# Mutating a minibinder against a Cyanovirin-N domain-containing protein

The target was a Cyanovirin-N domain-containing protein from Leotiomycetes.

Target sequence: MSFHISAQDVRVEDNHILKASIPNEDGELVEAELDLNTCIGNHDGSFAWEGQGYADSGDNFSFGLEGDDGVPILRGELRNVEGDGIPCDINISERISNQNGQLVFE

Starting binder sequence: NSKEMERFYERQAQKYFDEFVRFKKQAEASGDAAAAAALRAEAKMYFQMFRMYDKMLEEFMRRMRRLQQQ

Backbone model:
Amino acid sequence: MSFHISAQDVRVEDNHILKASIPNEDGELVEAELDLNTCIGNHDGSFAWEGQGYADSGDNFSFGLEGDDGVPILRGELRNVEGDGIPCDINISERISNQNGQLVFE
Amino acid sequence: NSKEMERFYERQAQKYFDEFVRFKKQAEASGDAAAAAALRAEAKMYFQMFRMYDKMLEEFMRRMRRLQQQ
Repeated sequence: MSFHISAQDVRVEDNHILKASIPNEDGELVEAELDLNTCIGNHDGSFAWEGQGYADSGDNFSFGLEGDDGVPILRGELRNVEGDGIPCDINISERISNQNGQLVFE
Repeated sequence: NSKEMERFYERQAQKYFDEFVRFKKQAEASGDAAAAAALRAEAKMYFQMFRMYDKMLEEFMRRMRRLQQQ
């Protein structure tokens, strides 16, 4: 729920591969990744947790740490049911956690 | 409200993670083996505090999701 607090080098590659250096339970940084397409989808032009494949139905994806708190925000344009691209964003720390050096959807 | 509790747990987790990093860096810079070991022990204590608040945040958010589904 707040993996970004202890993470370094947080980025999204190929529009759907979240990568970061995160501490394991001993506090040692390890490289971890999670394919966000396995846990985020497109619901009528919005990012949706517990869905799949959002990267296949959108364009203009970007990712960054935003705000004073450095929150990891994924942005893009997702096609709604009418085929129109809708700008949307999602805070991926809402449902992604660090479990002993692994990025996990919960 | 739930946003205030979420922010509280996040701030505590951030605070203790920052202390962990600070003591870890001091241990790595130390040329005295006994001083480095003491600094690493202190860093480990702060890391455990960070993990505690991180786990509390996880459980809090999980509980809030269950309530929203009811």

All structures and outcomes here came from computation, and none was measured in an experiment.

## 1. F50->H, L57->Y, R65->Q

Mutating the binder's second helix with F50->H, L57->Y and R65->Q gave a poorer predicted binder than the starting design, which remained the running best. F50 had rested against target S6, whereas H50 only grazed the target. Position 57 moved from target M1 to H4 and I5, and Q65 kept neither of R65's contacts, with target R95 and the E106 backbone.

The binder also shifted. Its E10 reached target H4 and I5, and its A13 reached I5, but its F17 left I5 and its R62 lost a salt bridge to target E106. The new contacts apparently did not repay the lost ones.

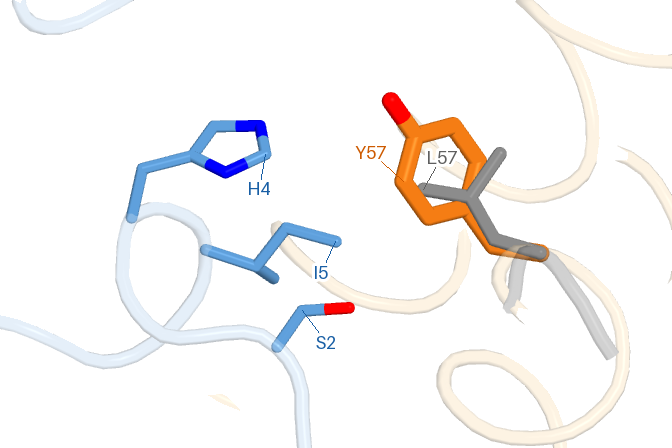
L57->Y near target S2, H4 and I5, with the old binder laid onto the new pose, the old side chain gray, the new one orange and target residues blue. The close-ups each come from a single predicted structure, whose polar contacts are dashed; the text goes by what most predictions agree on, which may be fewer bonds.

## 2. F17->K, R51->H, L57->S

Together, F17->K, R51->H and L57->S caused a large predicted loss, and the binder could not be placed reliably. Previously F17 had covered target I5 and S6, R51 had brushed target E25, and L57 had lain against target M1. Trading two hydrophobic side chains for a charged one and a small polar one probably removed useful packing, though the three effects could not be separated.

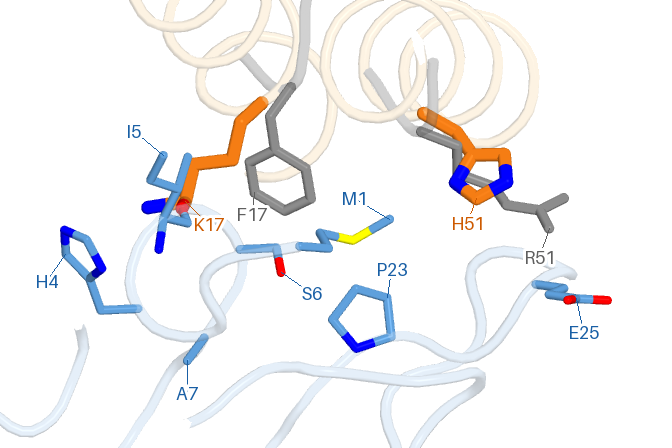
F17->K and R51->H, with target residues including I5, S6, P23 and E25.

## 3. E58->R

The single mutation E58->R came out ahead in the prediction and was carried forward in the new running best. E58 had touched target M1 and hydrogen-bonded to S97 and Q99, but its negative charge sat close to target E106. R58 packed against M1 and S97 and formed a salt bridge with E106, while binder F47 added a contact with target D26. Turning repulsion into attraction plausibly outweighed the lost hydrogen bonds.

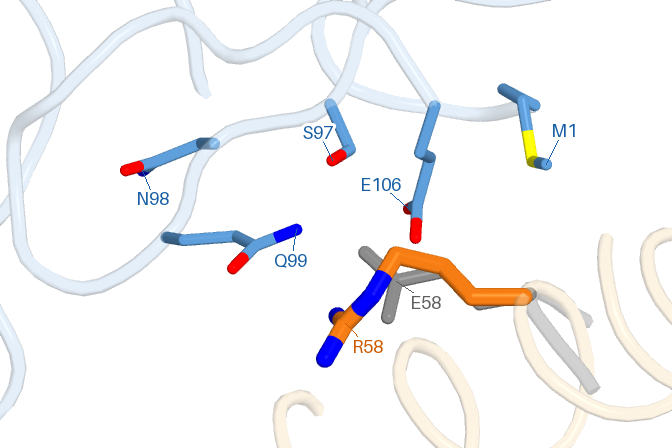
E58->R among target M1, S97, N98, Q99 and E106.

## 4. F17->Q, L57->Y, R65->Q

The variant with F17->Q, L57->Y and R65->Q was far inferior to the running best by the score. No dependable complex emerged once the side chains facing target I5 and S6, M1, and R95 and E106 had been replaced. Variant 1 had still yielded a pose with Y57 and Q65, which cast suspicion on the loss of the ring at 17, although the two variants also differed elsewhere.

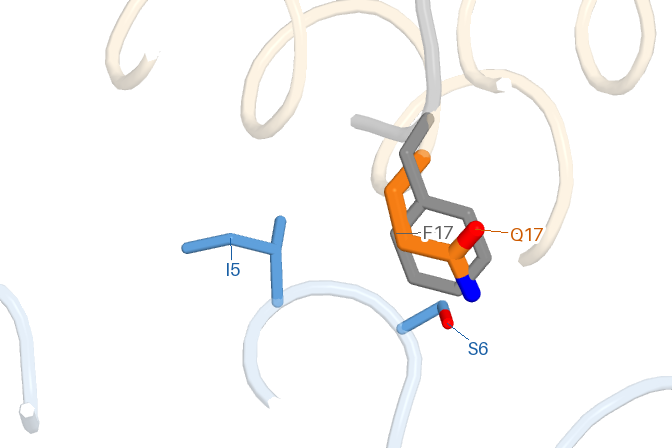
F17->Q beside target I5 and S6.

## 5. F47->H, R51->Y, R58->F

Combining F47->H, R51->Y and R58->F was predicted to be strongly deleterious. F47 had lain across target P23, E25, D26 and G27, R51 against target E25, and R58 in a salt bridge with target E106. The new contacts were unknown because the placement was uncertain. Removing two positive charges beside acidic target residues and making the ring at 47 more polar could each have contributed.

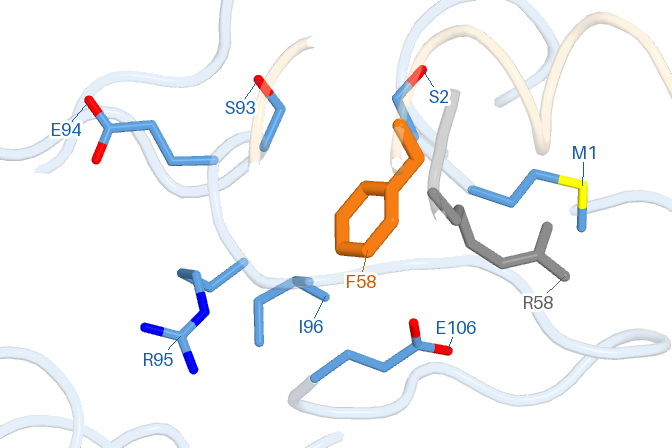
R58->F, with target residues including M1, R95 and E106.

## 6. F17->Y

On its own, F17->Y was predicted to be neutral and was not kept. Tyrosine lay against target I5 and S6 just as phenylalanine had. This site on the first helix seemed to have room for a hydroxyl, without any evident benefit from it.

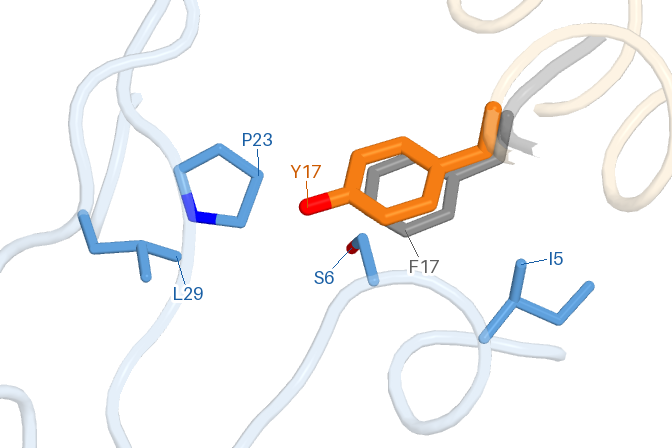
F17->Y near target I5, S6, P23 and L29.

## 7. K24->N, D54->R, R65->W

With K24->N, D54->R and R65->W, the binder came out far behind in the prediction and had no trustworthy pose. K24 had only skimmed target G27, so the other two mutations were likelier causes. D54 had hydrogen-bonded to target S2, and arginine was much longer and opposite in charge. R65 had bonded to the backbone of target E106, an arrangement that a rigid tryptophan might not reproduce.

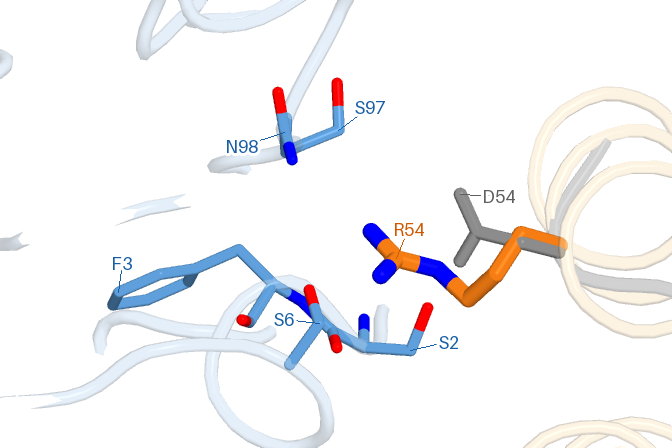
D54->R with the variant laid onto the earlier design's pose, near target S2, F3, S6, S97 and N98.

## 8. F17->L, L57->V, R65->E

A much poorer predicted binder resulted from F17->L, L57->V and R65->E, and its position on the target was unresolved. The side chains that had faced target I5, S6 and M1 stayed hydrophobic but shrank. Glutamate at 65 might have relieved the repulsion with target R95, but it also brought an acid toward target E106. Reduced packing, the charge reversal or both could have been responsible.

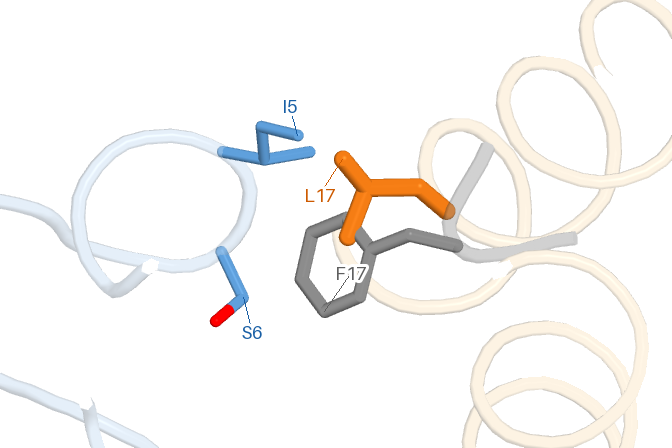
F17->L beside target I5 and S6.

## 9. D54->L

D54->L alone produced a large predicted loss. The aspartate on the second helix had hydrogen-bonded to target S2, which a leucine side chain cannot do, and no reliable complex was modelled. Along with variant 7, this suggested that the site preferred a short hydrogen-bond acceptor.

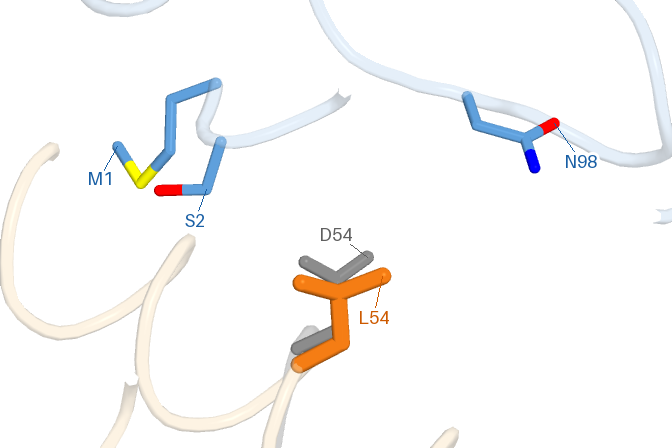
D54->L near target M1, S2 and N98.

## 10. M61->S

M61->S came out about level in the prediction, leaving the running best unchanged. Methionine had packed against target M1, while the shorter serine hardly reached it. That contact therefore seemed to contribute little.

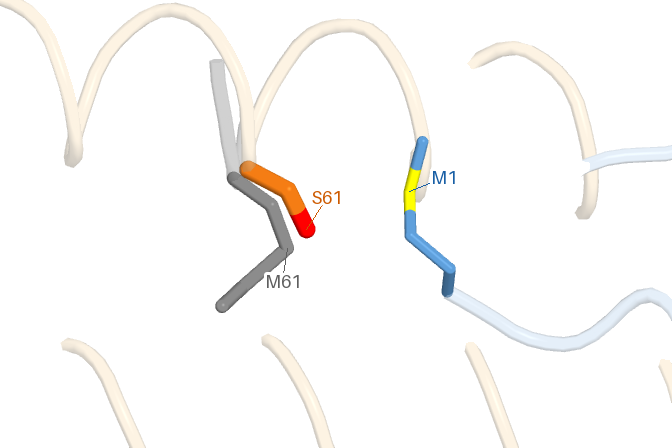
M61->S beside target M1.

## 11. Q14->R, F17->Y, R58->E

The set Q14->R, F17->Y and R58->E brought neither a clear predicted gain nor a loss, and was dropped. R14 kept glutamine's contact with target I5, added a hydrogen bond to target H4, and lay against target D69 while bonding to its backbone. Y17 left target I5 but stayed on S6 and bonded to its backbone. E58 exchanged the salt bridge for repulsion with target E106 and regained a bond to target Q99. Gains on the first helix may have offset the cost of undoing variant 3.

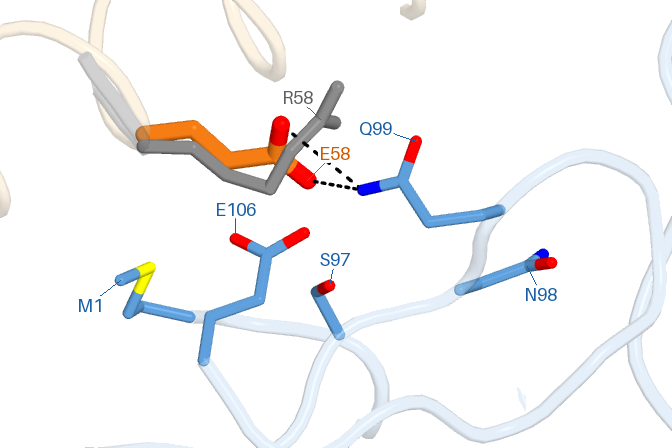
R58->E among target M1, S97, N98, Q99 and E106.

## 12. E4->M, A13->M, F17->Y

Introducing E4->M, A13->M and F17->Y gave a large predicted gain, and all three were carried into the new running best. A13 had scarcely reached target I5, whereas M13 packed against it, as binder E10 now did too. The ring at 17 went from covering target I5 and S6 to S6 alone. Position 4 had no consistent target contact before or after.

The likeliest explanation was that a long, flexible hydrophobic side chain at 13 helped enclose I5. However, M13 was never tested alone, so a contribution from M4, or from Y17 in this new setting, remained possible.

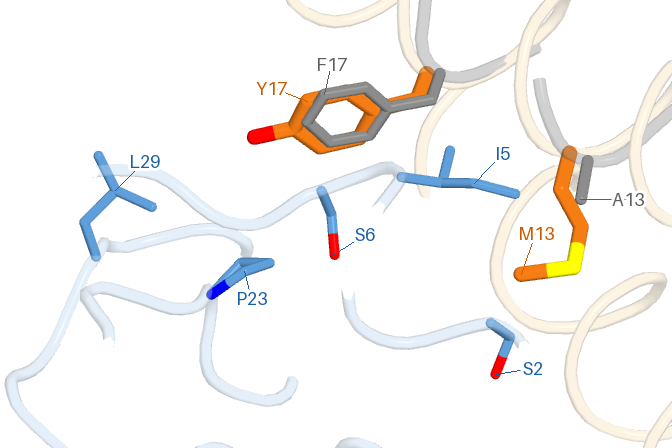
F17->Y and A13->M near target S2, I5, S6, P23 and L29.

## 13. Q14->R, K25->A, A34->K

By the score, the variant carrying Q14->R, K25->A and A34->K was comparable to the running best and did not replace it. Binder positions 25 and 34 made no lasting target contact in either form. R14 stayed on target I5 and added a hydrogen bond to the backbone of target D69. Such a bond competes with water, which may explain the lack of benefit.

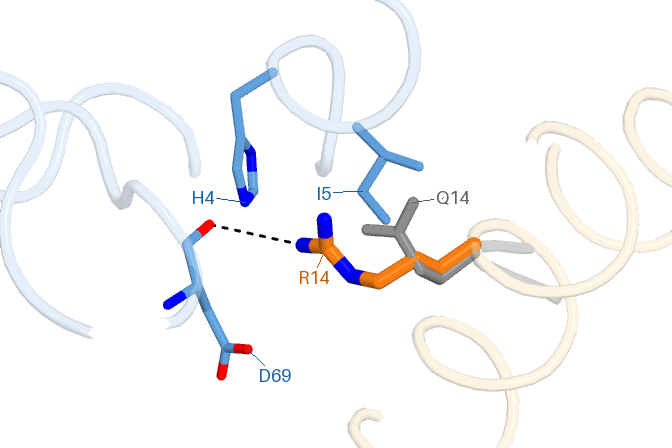
Q14->R near target H4, I5 and D69.

## 14. Q14->R, A34->K, F60->H

Q14->R, A34->K and F60->H were jointly predicted to be neutral and were not retained. R14 kept the contact with target I5, and both leaned on target D69 and bonded to its backbone. Neither the old nor the new residues at 34 and 60 engaged the target steadily. Again, reaching the D69 loop appeared to add little.

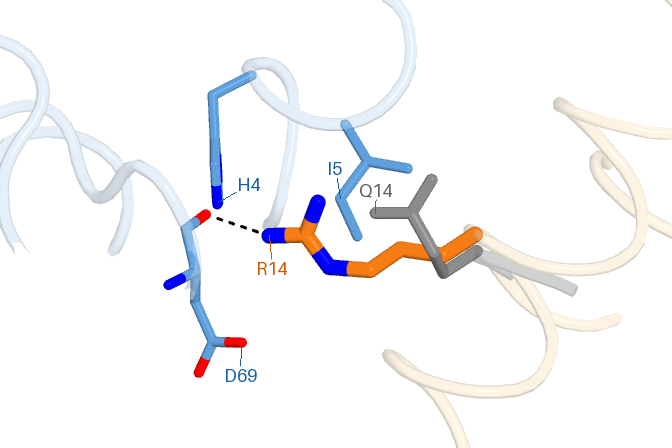
Q14->R with target H4, I5 and D69.

## 15. M61->F

M61->F was inferior by the score and was discarded. Both side chains packed against target M1, and binder R51 even gained a salt bridge to target E25, so the contacts did not explain the result. Since serine had been tolerated earlier, the site may have been more sensitive to a rigid, bulky ring than to lost contact.

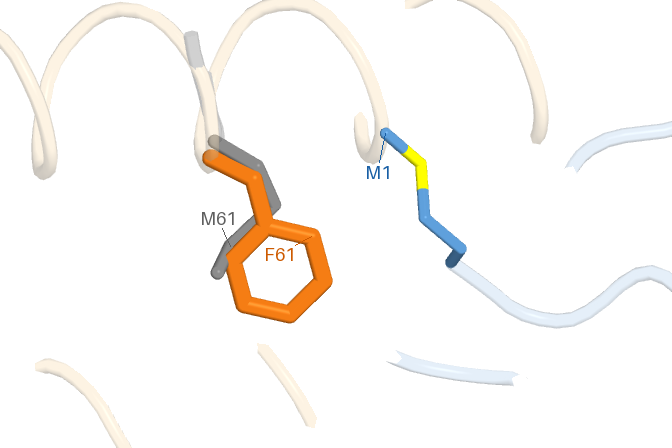
M61->F beside target M1.

## 16. Y17->R

Y17->R made a much poorer predicted binder. Tyrosine had rested on target S6, while arginine lay against target I5 and bonded to its backbone. Binder Q14 lost its own contact with I5, and a new salt bridge from binder R51 to target E25 did not compensate. A flexible, charged chain was probably a poor substitute for a flat ring over this target helix.

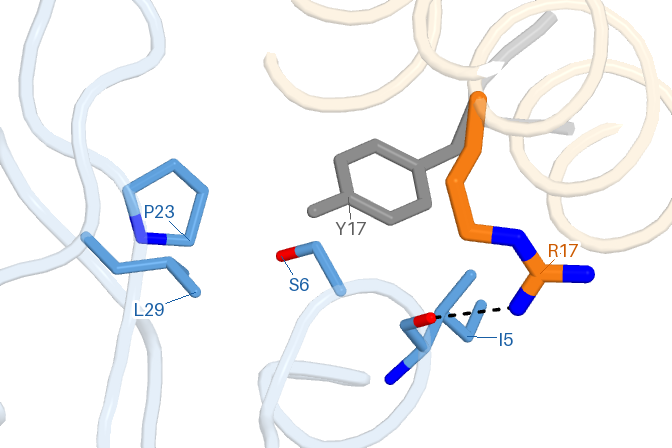
Y17->R near target I5, S6, P23 and L29.

## 17. R58->Q

The prediction was essentially unchanged by R58->Q, so arginine stayed. Glutamine gave up the salt bridge to target E106 but packed against target M1 and hydrogen-bonded to target Q99. This suggested that the predicted gain in variant 3 owed more to removing a negative charge than to the salt bridge itself.

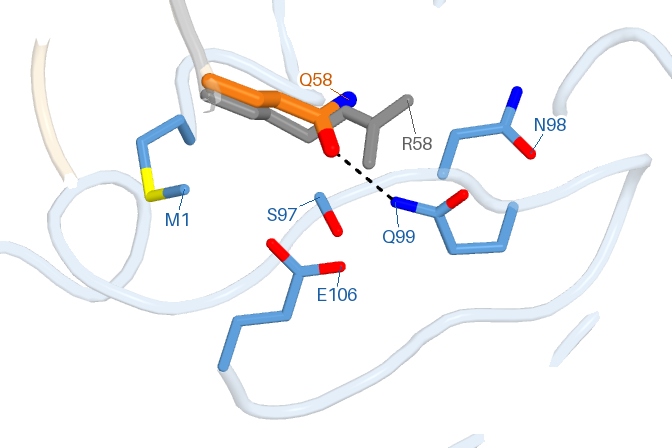
R58->Q among target M1, S97, N98, Q99 and E106.

## 18. S2->A, E10->N, F47->L

The binder mutations S2->A, E10->N and F47->L finished roughly even with the running best in the prediction and were not adopted. Binder position 2 had no stable target contact either way. N10 stayed on target I5 and added a hydrogen bond to the target's S2. L47 still covered target D26 and G27 but no longer P23 and E25. A smaller hydrophobic residue seemed tolerable, though N10 could have masked a cost.

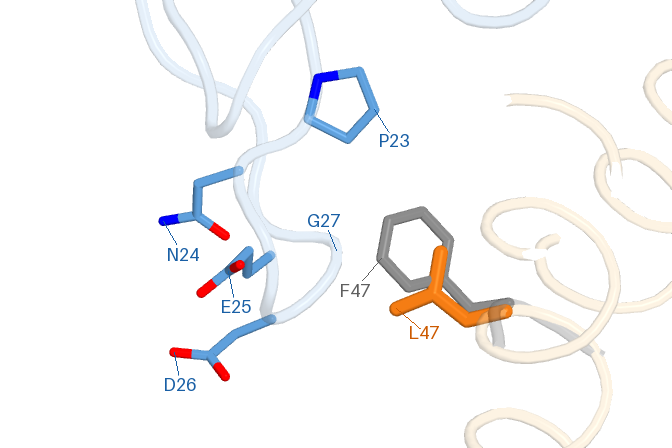
F47->L beside target P23 through G27.

## 19. F47->E

F47->E was predicted to be strongly deleterious, leaving no credible placement of the binder. Phenylalanine had spanned target P23, E25, D26 and G27. Glutamate removed that broad nonpolar face and would have put a negative charge beside two target acids, probably combining poor packing with repulsion.

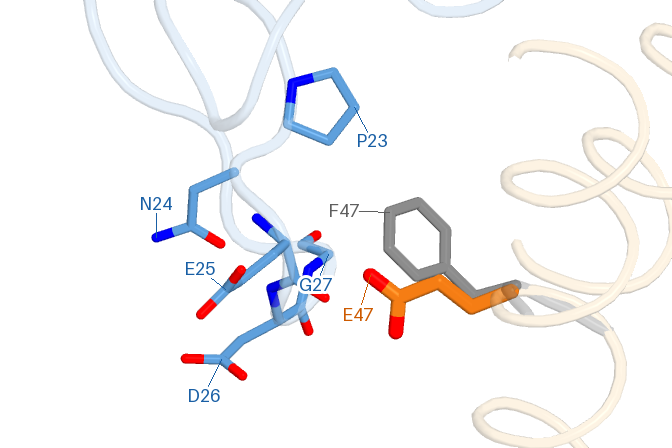
F47->E with the variant laid onto the earlier design's pose, beside target P23 through G27.

## The overall best and what the target favored

Variant 12 was the overall best, far superior to the start by the score and with a confidently predicted interface. It carried E4->M, A13->M, F17->Y and E58->R.

Final binder sequence: NSKMMERFYERQMQKYYDEFVRFKKQAEASGDAAAAAALRAEAKMYFQMFRMYDKMLREFMRRMRRLQQQ

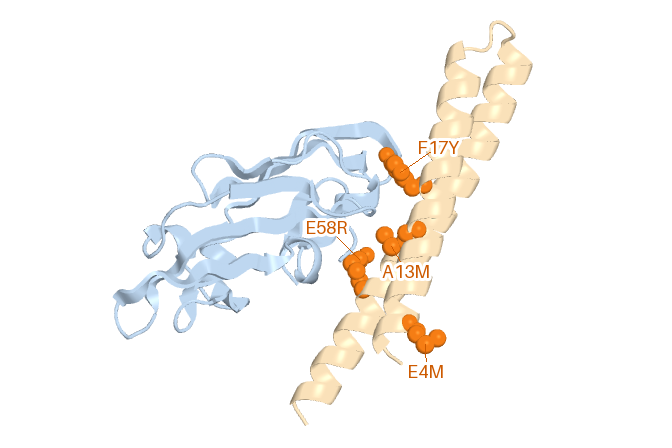
The whole final complex, with the target pale blue, the binder pale orange and side chains that differ from the start as orange spheres.

On the binder's first helix, the predictions favored packing around target I5 and S6. Binder E10, M13 and Q14 surrounded I5, with a long hydrophobic residue at 13 the likely improvement, while Y17 joined F50 of the second helix over S6. Position 17 accepted phenylalanine or tyrosine, and every variant with a nonaromatic residue there fell far behind, although only arginine was tested alone. The target stretch from P23 to G27 favored a hydrophobic residue at binder position 47, with binder F20 also covering G27.

Further along the second helix, the predictions favored arginine or glutamine at 58. Binder R58, R62 and R65 all engaged target E106, and binder L57 and M61 covered target M1, though the individual importance of L57, R62 and R65 was not established. Binder D54 was also worth keeping, even though its bond to target S2 was not among the final contacts. The clearest things to avoid were arginine at 17, glutamate at 47 or 58 beside the target's acids, leucine at 54 and phenylalanine at 61.